Biochemist: The target is a Sel1 repeat family protein from Actinomycetes, possibly one domain of it: MFSLPEILAKLADPDREAPGDPELRELFERDQDDRRDGVLRDGGGGRDLARRARCMEKFAAGEVRSPGDYYHLAMVMQHGGLAEHYHLAFELSRRAADAGCRPARRSAAAALDRWLLHMGLPQRYGTQYVDTGGHWSLYRVDPVTTDAERAVWDVPPLAEALARAEEMNRADGPR

The starting minibinder has 65 residues: DEEEAREALERLQEALRRVNSAKDPEERRARGTEFKQLLPAARRYYPDLYAAFDDDGRIQIIREI

Predicted complex (target, then binder):
């Protein structure tokens, strides 16, 4: 059984011609259902673990092949909550996006930003906002990243991200 | 609506402050349970909202574009 770092070292590119794996799609859909339903963690903590374990079995069996498979795996794995899960999610989403999976573009940027945030480092693209004492701010962003780089990954320009923080803080109806 | 959304978020933020100010592990666990119970109400209005730990082990709430 490969560790997550070993999996990262062995990761290949998707096969654009491979059909999507229906089980990976199903795992993704159930994962997304749990997120949409909020923190319905009533007995649900084991579901995330079971989905990640099944995904890793399919990876080890060579069943993660299409760009969509990479994207679905990335989305399930990121809910492990460890730095290495976010790292793996980034590398999978990046490859899926490069191979034509459009939803994976924003997901790759967000996964990288989550990974960096988890490690206490500046985020690369500017997708994550943090609450400090009831005040929202864009979590610090690496100043070398350009808006052209953001556009590659369907991330809005930095000025737009900063304006969103101002909107999140606008007090036009306190109780 | 908008007022309900603000109230849900404010309750969550207050619960978070209480978790992060807990002085012993049992108090922190109890307050953490309260925080977790408020998260679904906030996520109803802010589906992009999630909780994460910072490097010091404190909970922070994050929103994603």
């Amino acid at each position: 059984m490969f560790s997550l770092p070993e999996i990262l070292a062995k990761l290949a590119d998707p096969d654009r011609e491979a059909p999507g794996d229906p089980e990976l799609r199903e795992l993704f859909e159930r994962d997304q259902d749990d997120r949409r339903d909020g923190v319905l963690r009533d007995g649900g903590g084991g579901r995330d673990l079971a989905r990640r374990a099944r995904c890793m079995e399919k990876f080890a069996a060579g069943e993660v092949r299409s760009p969509g498979d990479y994207y679905h795996l990335a989305m399930v794995m990121q809910h492990g909550g460890l730095a290495e899960h976010y790292h793996l999610a980034f590398e999978l989403s990046r490859r899926a996006a490069d191979a034509g999976c459009r939803p994976a573009r924003r997901s790759a940027a967000a996964a990288l930003d989550r990974w960096l945030l988890h490690m206490g480092l500046p985020q690369r693209y500017g997708t994550q906002y943090v609450d400090t004492g009831g005040h929202w701010s864009l979590y610090r962003v690496d100043p070398v990243t350009t808006d052209a780089e953001r556009a590659v990954w369907d991330v809005p320009p930095l000025a737009e991200a900063l304006a969103r923080a101002e909107e999140m803080n606008r007090a036009d109806g306190p109780r | 609506d908008e007022e309900e959304a603000r109230e849900a978020l404010e309750r969550l933020q207050e619960a978070l402050r209480r978790v992060n100010s807990a002085k012993d592990p049992e108090e922190r666990r109890a307050r953490g349970t309260e925080f977790k119970q408020l998260l679904p109400a906030a996520r109803r209005y802010y589906p992009d909202l999630y909780a994460a730990f910072d490097d010091d082990g404190r909970i922070q709430i994050i929103r994603e574009i």

Where do they meet?

Structural biologist: The binder's second strand pairs with a target strand: Ile61 and Arg63 form backbone hydrogen bonds with target Asp131 and Tyr129. Nearby, the target offers nonpolar surface at Leu117, Val130 and Trp136, and a positive charge at Arg114. All structures and binding effects here are computed, with no experimental test.

Biochemist: The first step puts isoleucine in place of Ala52, a first-strand residue with no lasting target contact. What happens?

Structural biologist: Predicted binding is greatly improved. Ile52 rests against target His118, probably reaching surface that alanine cannot. This becomes the best design so far, the basis and comparison for each step until displaced.

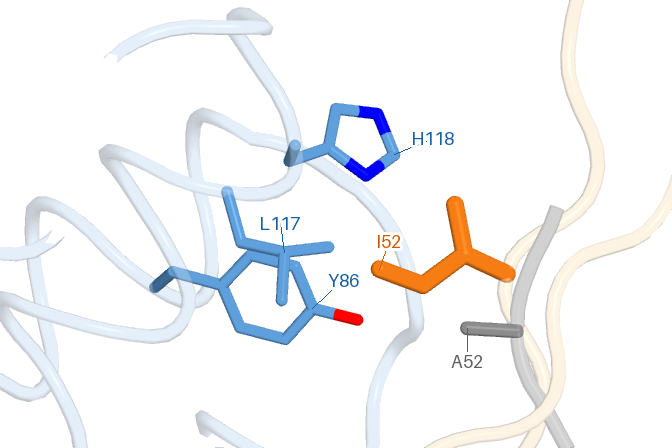
Isoleucine (orange) in place of Ala52 (gray), with target Tyr86, Leu117 and His118 (blue). The close-ups each come from a single predicted structure, whose polar contacts are dashed; the text goes by what most predictions agree on, which may be fewer bonds.

Biochemist: And serine in place of Ile62, which lies against target Leu117, Gln128 and Val130?

Structural biologist: Predicted affinity is much lower, and no reliable binding arrangement emerges. A small polar side chain probably cannot cover this largely nonpolar patch.

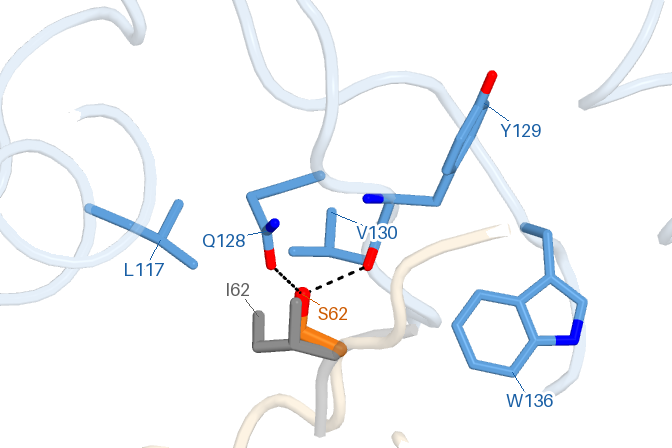
Serine in place of Ile62, with target Leu117, Gln128 and Val130.

Biochemist: In the first helix, Leu9 touches target Asp172. What about valine in its place?

Structural biologist: That is predicted to diminish binding sharply. Val9 keeps no steady contact and the binder shifts, suggesting that leucine's reach matters. Valine also suits helices less well.

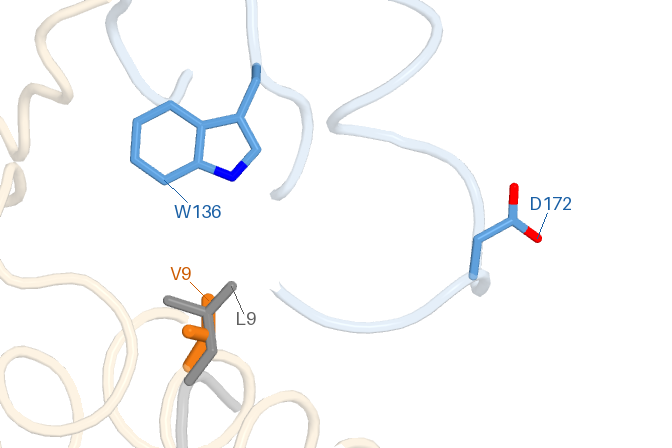
Valine in place of Leu9, with target Trp136 and Asp172.

Biochemist: What of phenylalanine in place of Leu49, which leans on target Trp136?

Structural biologist: Predicted binding is greatly reduced, and the binder's placement becomes uncertain. The rigid ring may not fit beside the tryptophan.

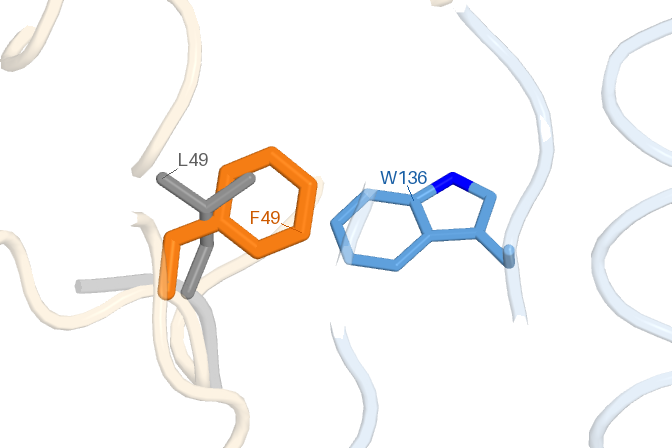
Phenylalanine in place of Leu49, overlaid on the earlier pose, with target Trp136.

Biochemist: Next comes lysine in place of Ile52, the contact with target His118.

Structural biologist: Predicted affinity is lower. Lys52 touches target Leu117 and His118, but binder Ile65 loses a backbone hydrogen bond to target Thr127. Lysine's hydrocarbon stem may only partly substitute for isoleucine.

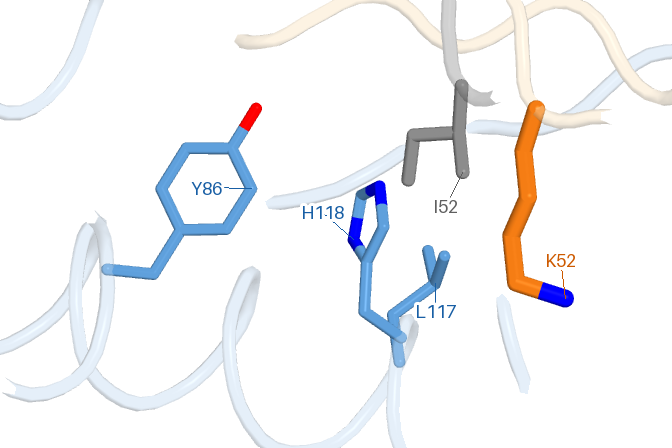
Lysine in place of Ile52, with target Leu117 and His118.

Biochemist: And leucine in place of Gln60, which only grazes target Leu117 and Val130?

Structural biologist: It is predicted to destabilize the complex severely, leaving no dependable pose. Glutamine's faint contacts don't explain so large an effect.

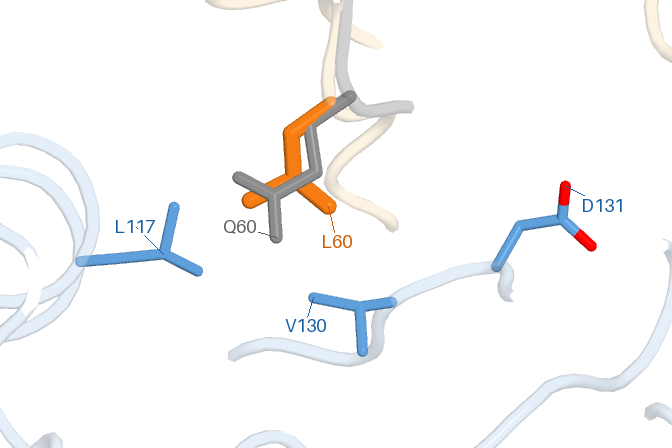
Leucine in place of Gln60, overlaid on the earlier pose, with target Leu117 and Val130.

Biochemist: Binder Glu64 forms a salt bridge with target Arg114, hydrogen-bonds to Gln128 and touches Ala110. What does leucine do in its place?

Structural biologist: Predicted affinity is far lower, with no convincing docked arrangement. Leucine can supply neither the charge nor the side-chain hydrogen bond, which is the likely cost.

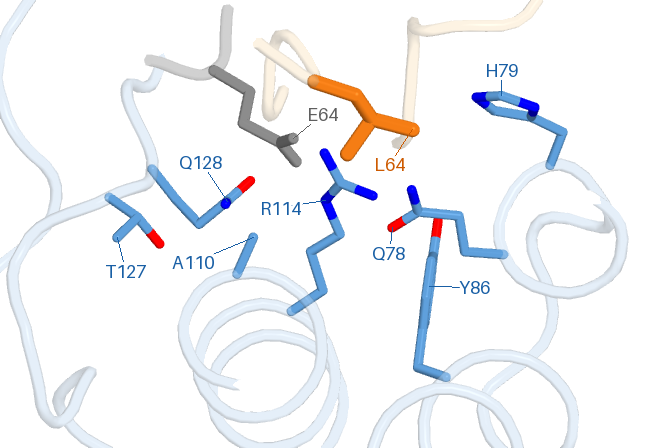
Leucine in place of Glu64, with target Ala110, Arg114 and Gln128.

Biochemist: Now histidine in place of Ala41, which has no steady contact, and glutamine in place of Ile65, whose target neighbors include Thr127, Tyr129 and Arg164.

Structural biologist: Predicted binding is greatly reduced, and the pose is unresolved. A polar amide may suit isoleucine's niche poorly, but either replacement could be responsible.

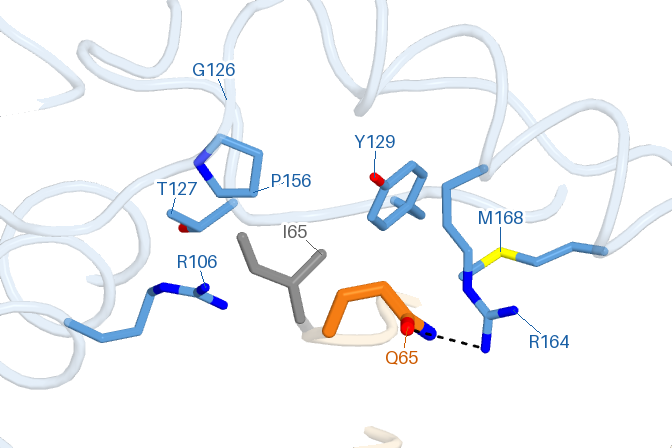
Glutamine in place of Ile65, with target Thr127, Tyr129 and Arg164.

Biochemist: What about arginine in place of Tyr50 with aspartate in place of Glu64? Both original residues contact target Arg114 and Gln128.

Structural biologist: Together they are predicted to diminish binding strongly. Asp64 keeps the salt bridge and hydrogen bond but loses glutamate's packing, while Arg50 merely brushes target His79. Lost packing at either position could contribute.

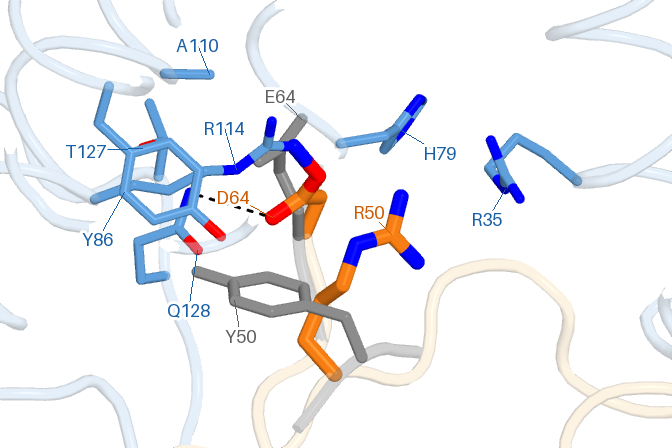
Arginine in place of Tyr50 and aspartate in place of Glu64, with target His79, Arg114 and Gln128.

Biochemist: And serine in place of Ile52, against target His118?

Structural biologist: Predicted affinity is much lower. Ser52 hardly reaches that histidine. With alanine and serine far behind isoleucine, and lysine less so, the position seems to favor nonpolar bulk.

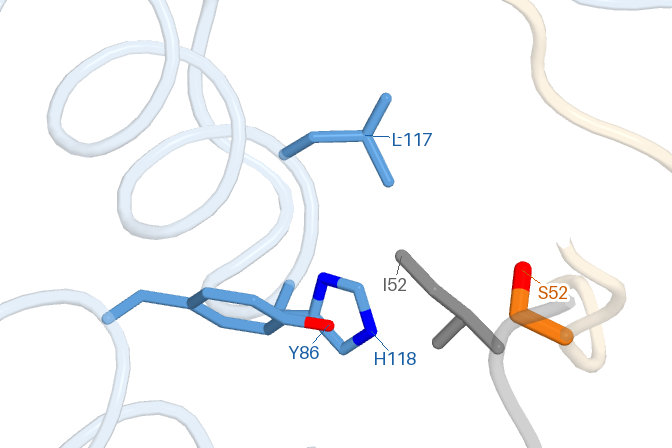
Serine in place of Ile52, with target Leu117 and His118.

Biochemist: This step puts arginine in place of Gln13, which hydrogen-bonds to target Asp131, and valine in place of Ile65, beside target Tyr129 and Arg164.

Structural biologist: Predicted binding is improved, and both replacements enter the best design so far. Arg13 forms a salt bridge with target Asp131 and hydrogen-bonds to the backbones of Gly134 and Asp172. Val65 sits against target Tyr129, Arg164 and Met168. The charge pairing plausibly helps, though the two effects aren't separated.

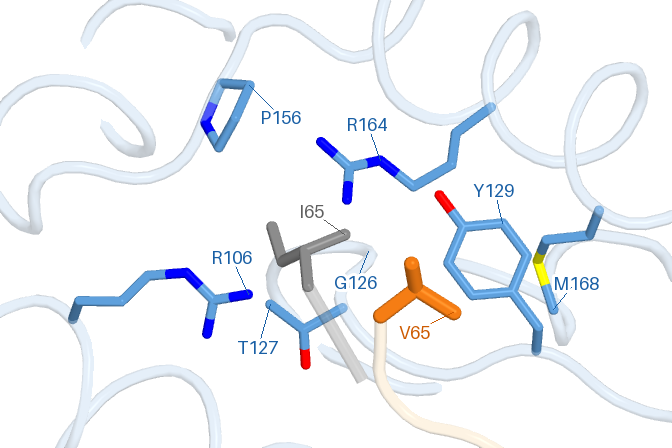
Valine in place of Ile65, with target Tyr129, Arg164 and Met168.

Biochemist: Then lysine in place of that salt-bridging Arg13, plus threonine in place of Arg44, which touches the similarly charged target Arg41?

Structural biologist: Predicted binding is essentially unchanged, so neither is kept. Lys13 pairs with target Asp131 and Asp172, while Thr44 meets target Gly38, Leu40 and Arg41. Binder Leu9 and Tyr46 lose contacts, so gains and losses may cancel.

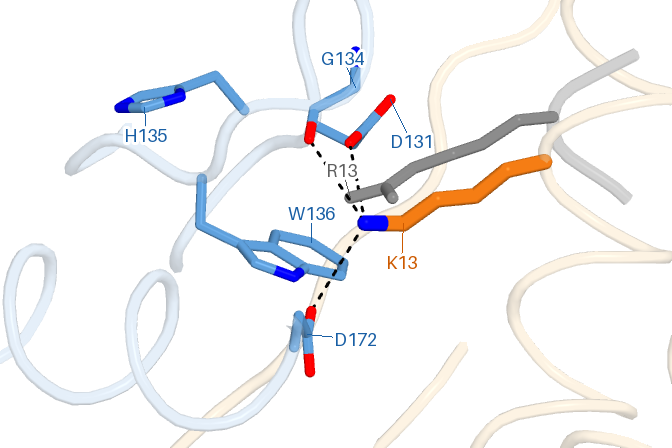
Lysine in place of Arg13, with target Asp131, Trp136 and Asp172.

Biochemist: What of tryptophan in place of Tyr50, now contacting target His118 and Gln128, with aspartate in place of Gln60, now against target Val130?

Structural biologist: The pair is predicted to destabilize the complex greatly, and the binder finds no trustworthy position. The larger ring may crowd its site, or the new charge may sit badly beside valine.

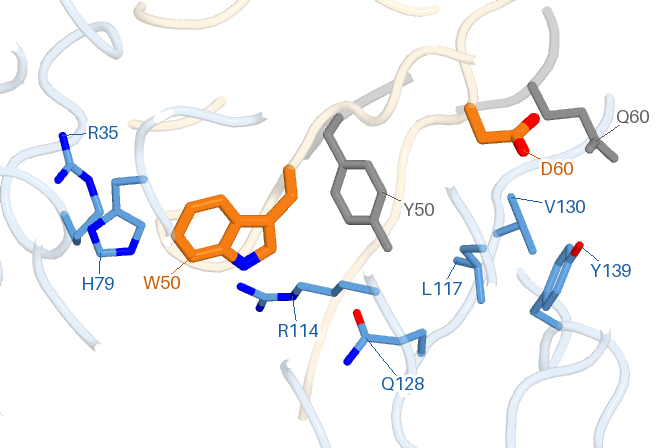
Tryptophan in place of Tyr50 and aspartate in place of Gln60, with target Arg114, Gln128 and Val130.

Biochemist: And histidine in place of Arg63, which lies along target Trp136 and Met168 and forms a salt bridge with Asp172?

Structural biologist: Predicted affinity is far lower, without a reliable pose. Histidine, shorter and mostly neutral, probably reproduces neither the extended packing nor the charge pairing.

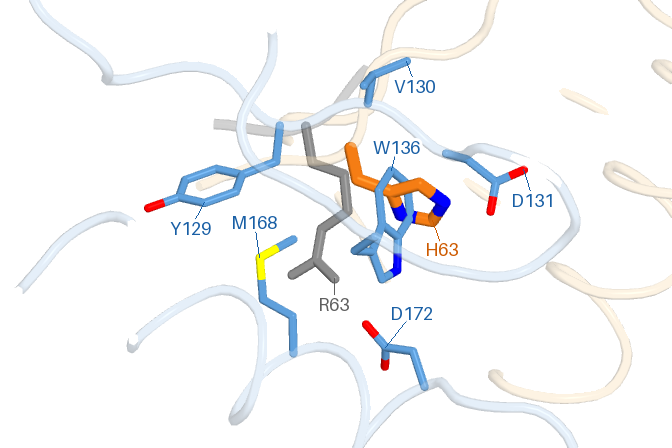
Histidine in place of Arg63, overlaid on the earlier pose, with target Trp136, Met168 and Asp172.

Biochemist: What about alanine in place of Tyr46, a loop residue hydrogen-bonded to target Asp172?

Structural biologist: Predicted binding is about the same, and tyrosine stays. Ala46 makes no lasting contact, but binder Arg13 gains a salt bridge to target Asp172 and binder Tyr45 engages target Trp136, perhaps compensating.

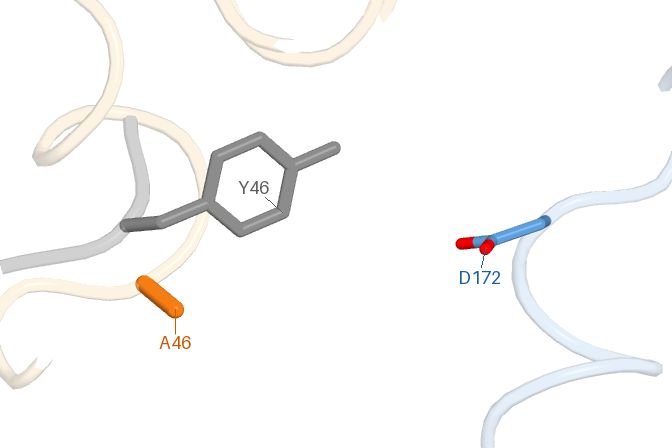
Alanine in place of Tyr46, with target Asp172.

Biochemist: Next is phenylalanine in place of Ile62, currently against target Leu117, Tyr129 and Val130.

Structural biologist: It is predicted to boost binding and joins the best design so far. Phe62 keeps those partners and adds target Tyr139. Given serine's result, fuller coverage of this nonpolar patch is the likely benefit.

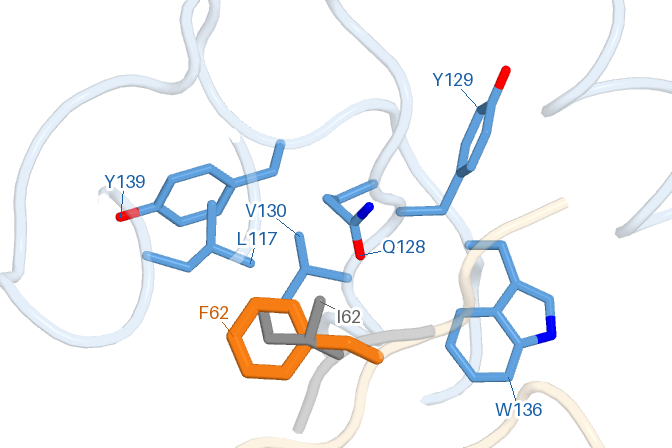
Phenylalanine in place of Ile62, with target Leu117, Tyr129, Val130 and Tyr139.

Biochemist: And tyrosine in place of Arg13, the partner of target Asp131 and Gly134?

Structural biologist: Predicted binding is greatly reduced. Tyr13 hydrogen-bonds to target Trp136, Asp172 and Arg175, but the salt bridge disappears. Since the lysine variant holds up, positive charge appears valuable here.

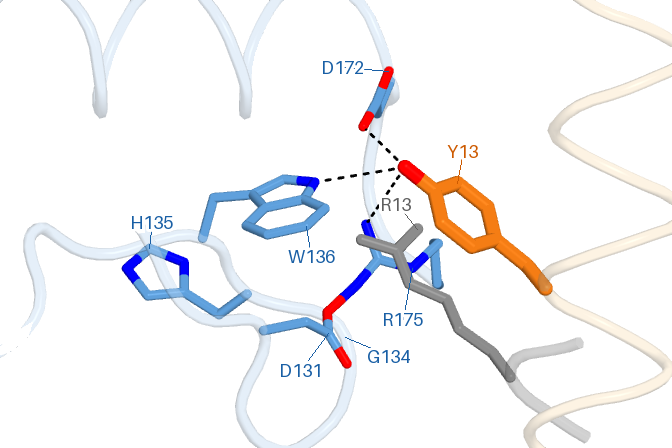
Tyrosine in place of Arg13, with target Asp131, Trp136, Asp172 and Arg175.

Biochemist: Now phenylalanine in place of Leu16, which skims target Asp131, and lysine in place of Pro40, which skims target Gly38 and Leu40.

Structural biologist: Predicted affinity is lower. Phe16 presses on target Asp131, while Lys40 scarcely meets target Leu40. A nonpolar ring beside a carboxylate could be unfavorable, as could added positive charge near target Arg41; neither is isolated.

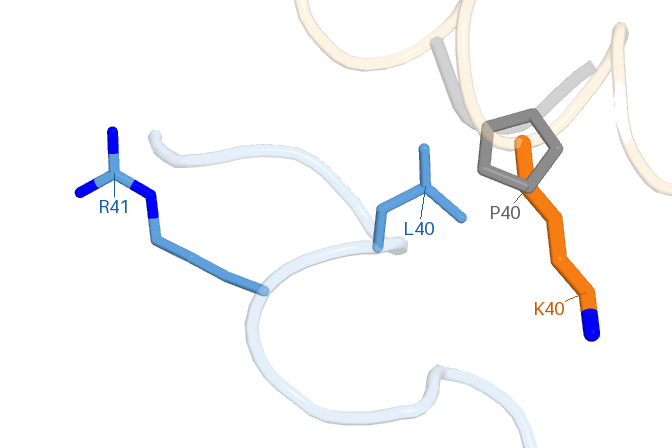
Lysine in place of Pro40, with target Leu40 and Arg41.

Biochemist: What about tryptophan in place of Arg6, in light contact with target Ala171, Asp172 and Gly173?

Structural biologist: Predicted binding is effectively unchanged, so arginine remains. Trp6 settles against target Asp172, Gly173 and Pro174, but extra packing at this edge apparently adds little.

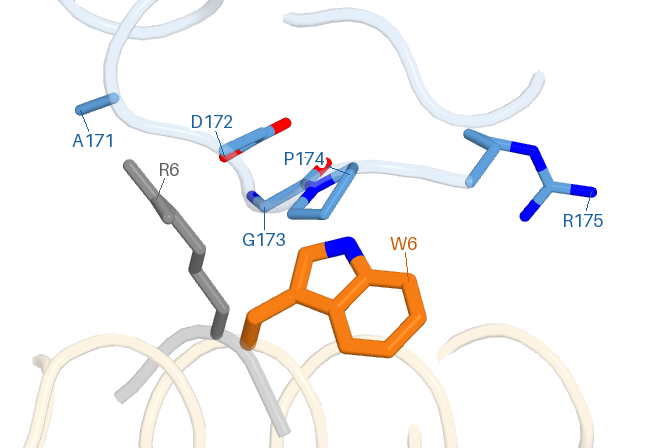
Tryptophan in place of Arg6, with target Asp172, Gly173 and Pro174.

Biochemist: Which design comes out best overall?

Structural biologist: The one carrying Arg13, Ile52, Phe62 and Val65. Its interface is confidently modeled, and its predicted binding is greatly improved over the start: DEEEAREALERLREALRRVNSAKDPEERRARGTEFKQLLPAARRYYPDLYAIFDDDGRIQIFREV

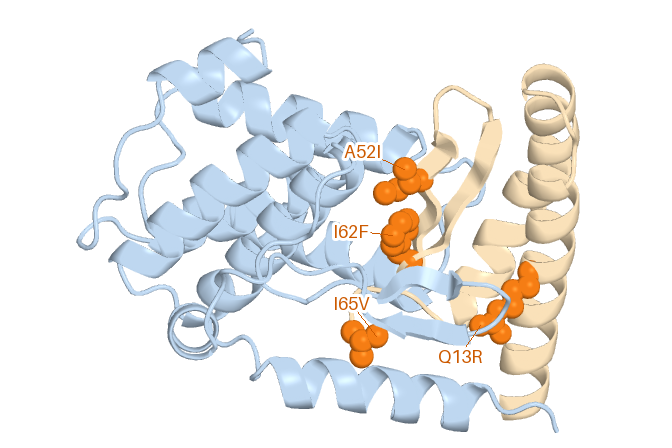
The final complex, with the target pale blue, the binder pale orange and the changed side chains as orange spheres.

Biochemist: So what does this target want from a binder?

Structural biologist: The predictions favor a strand paired with target Tyr129 and Asp131, supported by nonpolar side chains. On the binder, that means phenylalanine at 62, isoleucine at 52, leucines at 9 and 49 against target Trp136, and probably valine or isoleucine at 65.

Around that core, they favor a positive residue at 13 facing target Asp131, a long arginine at 63, and Glu64, probably with Tyr50, facing target Arg114 and Gln128. Glutamine is best retained at 60, while binder positions 6, 44 and 46 appear more tolerant.

They disfavor small polar residues at 52 and 62, shortening Leu9, and removing the charges at 13, 63 or 64. Added bulk has to suit its site: phenylalanine raises predicted affinity at 62 but sharply lowers it at 49.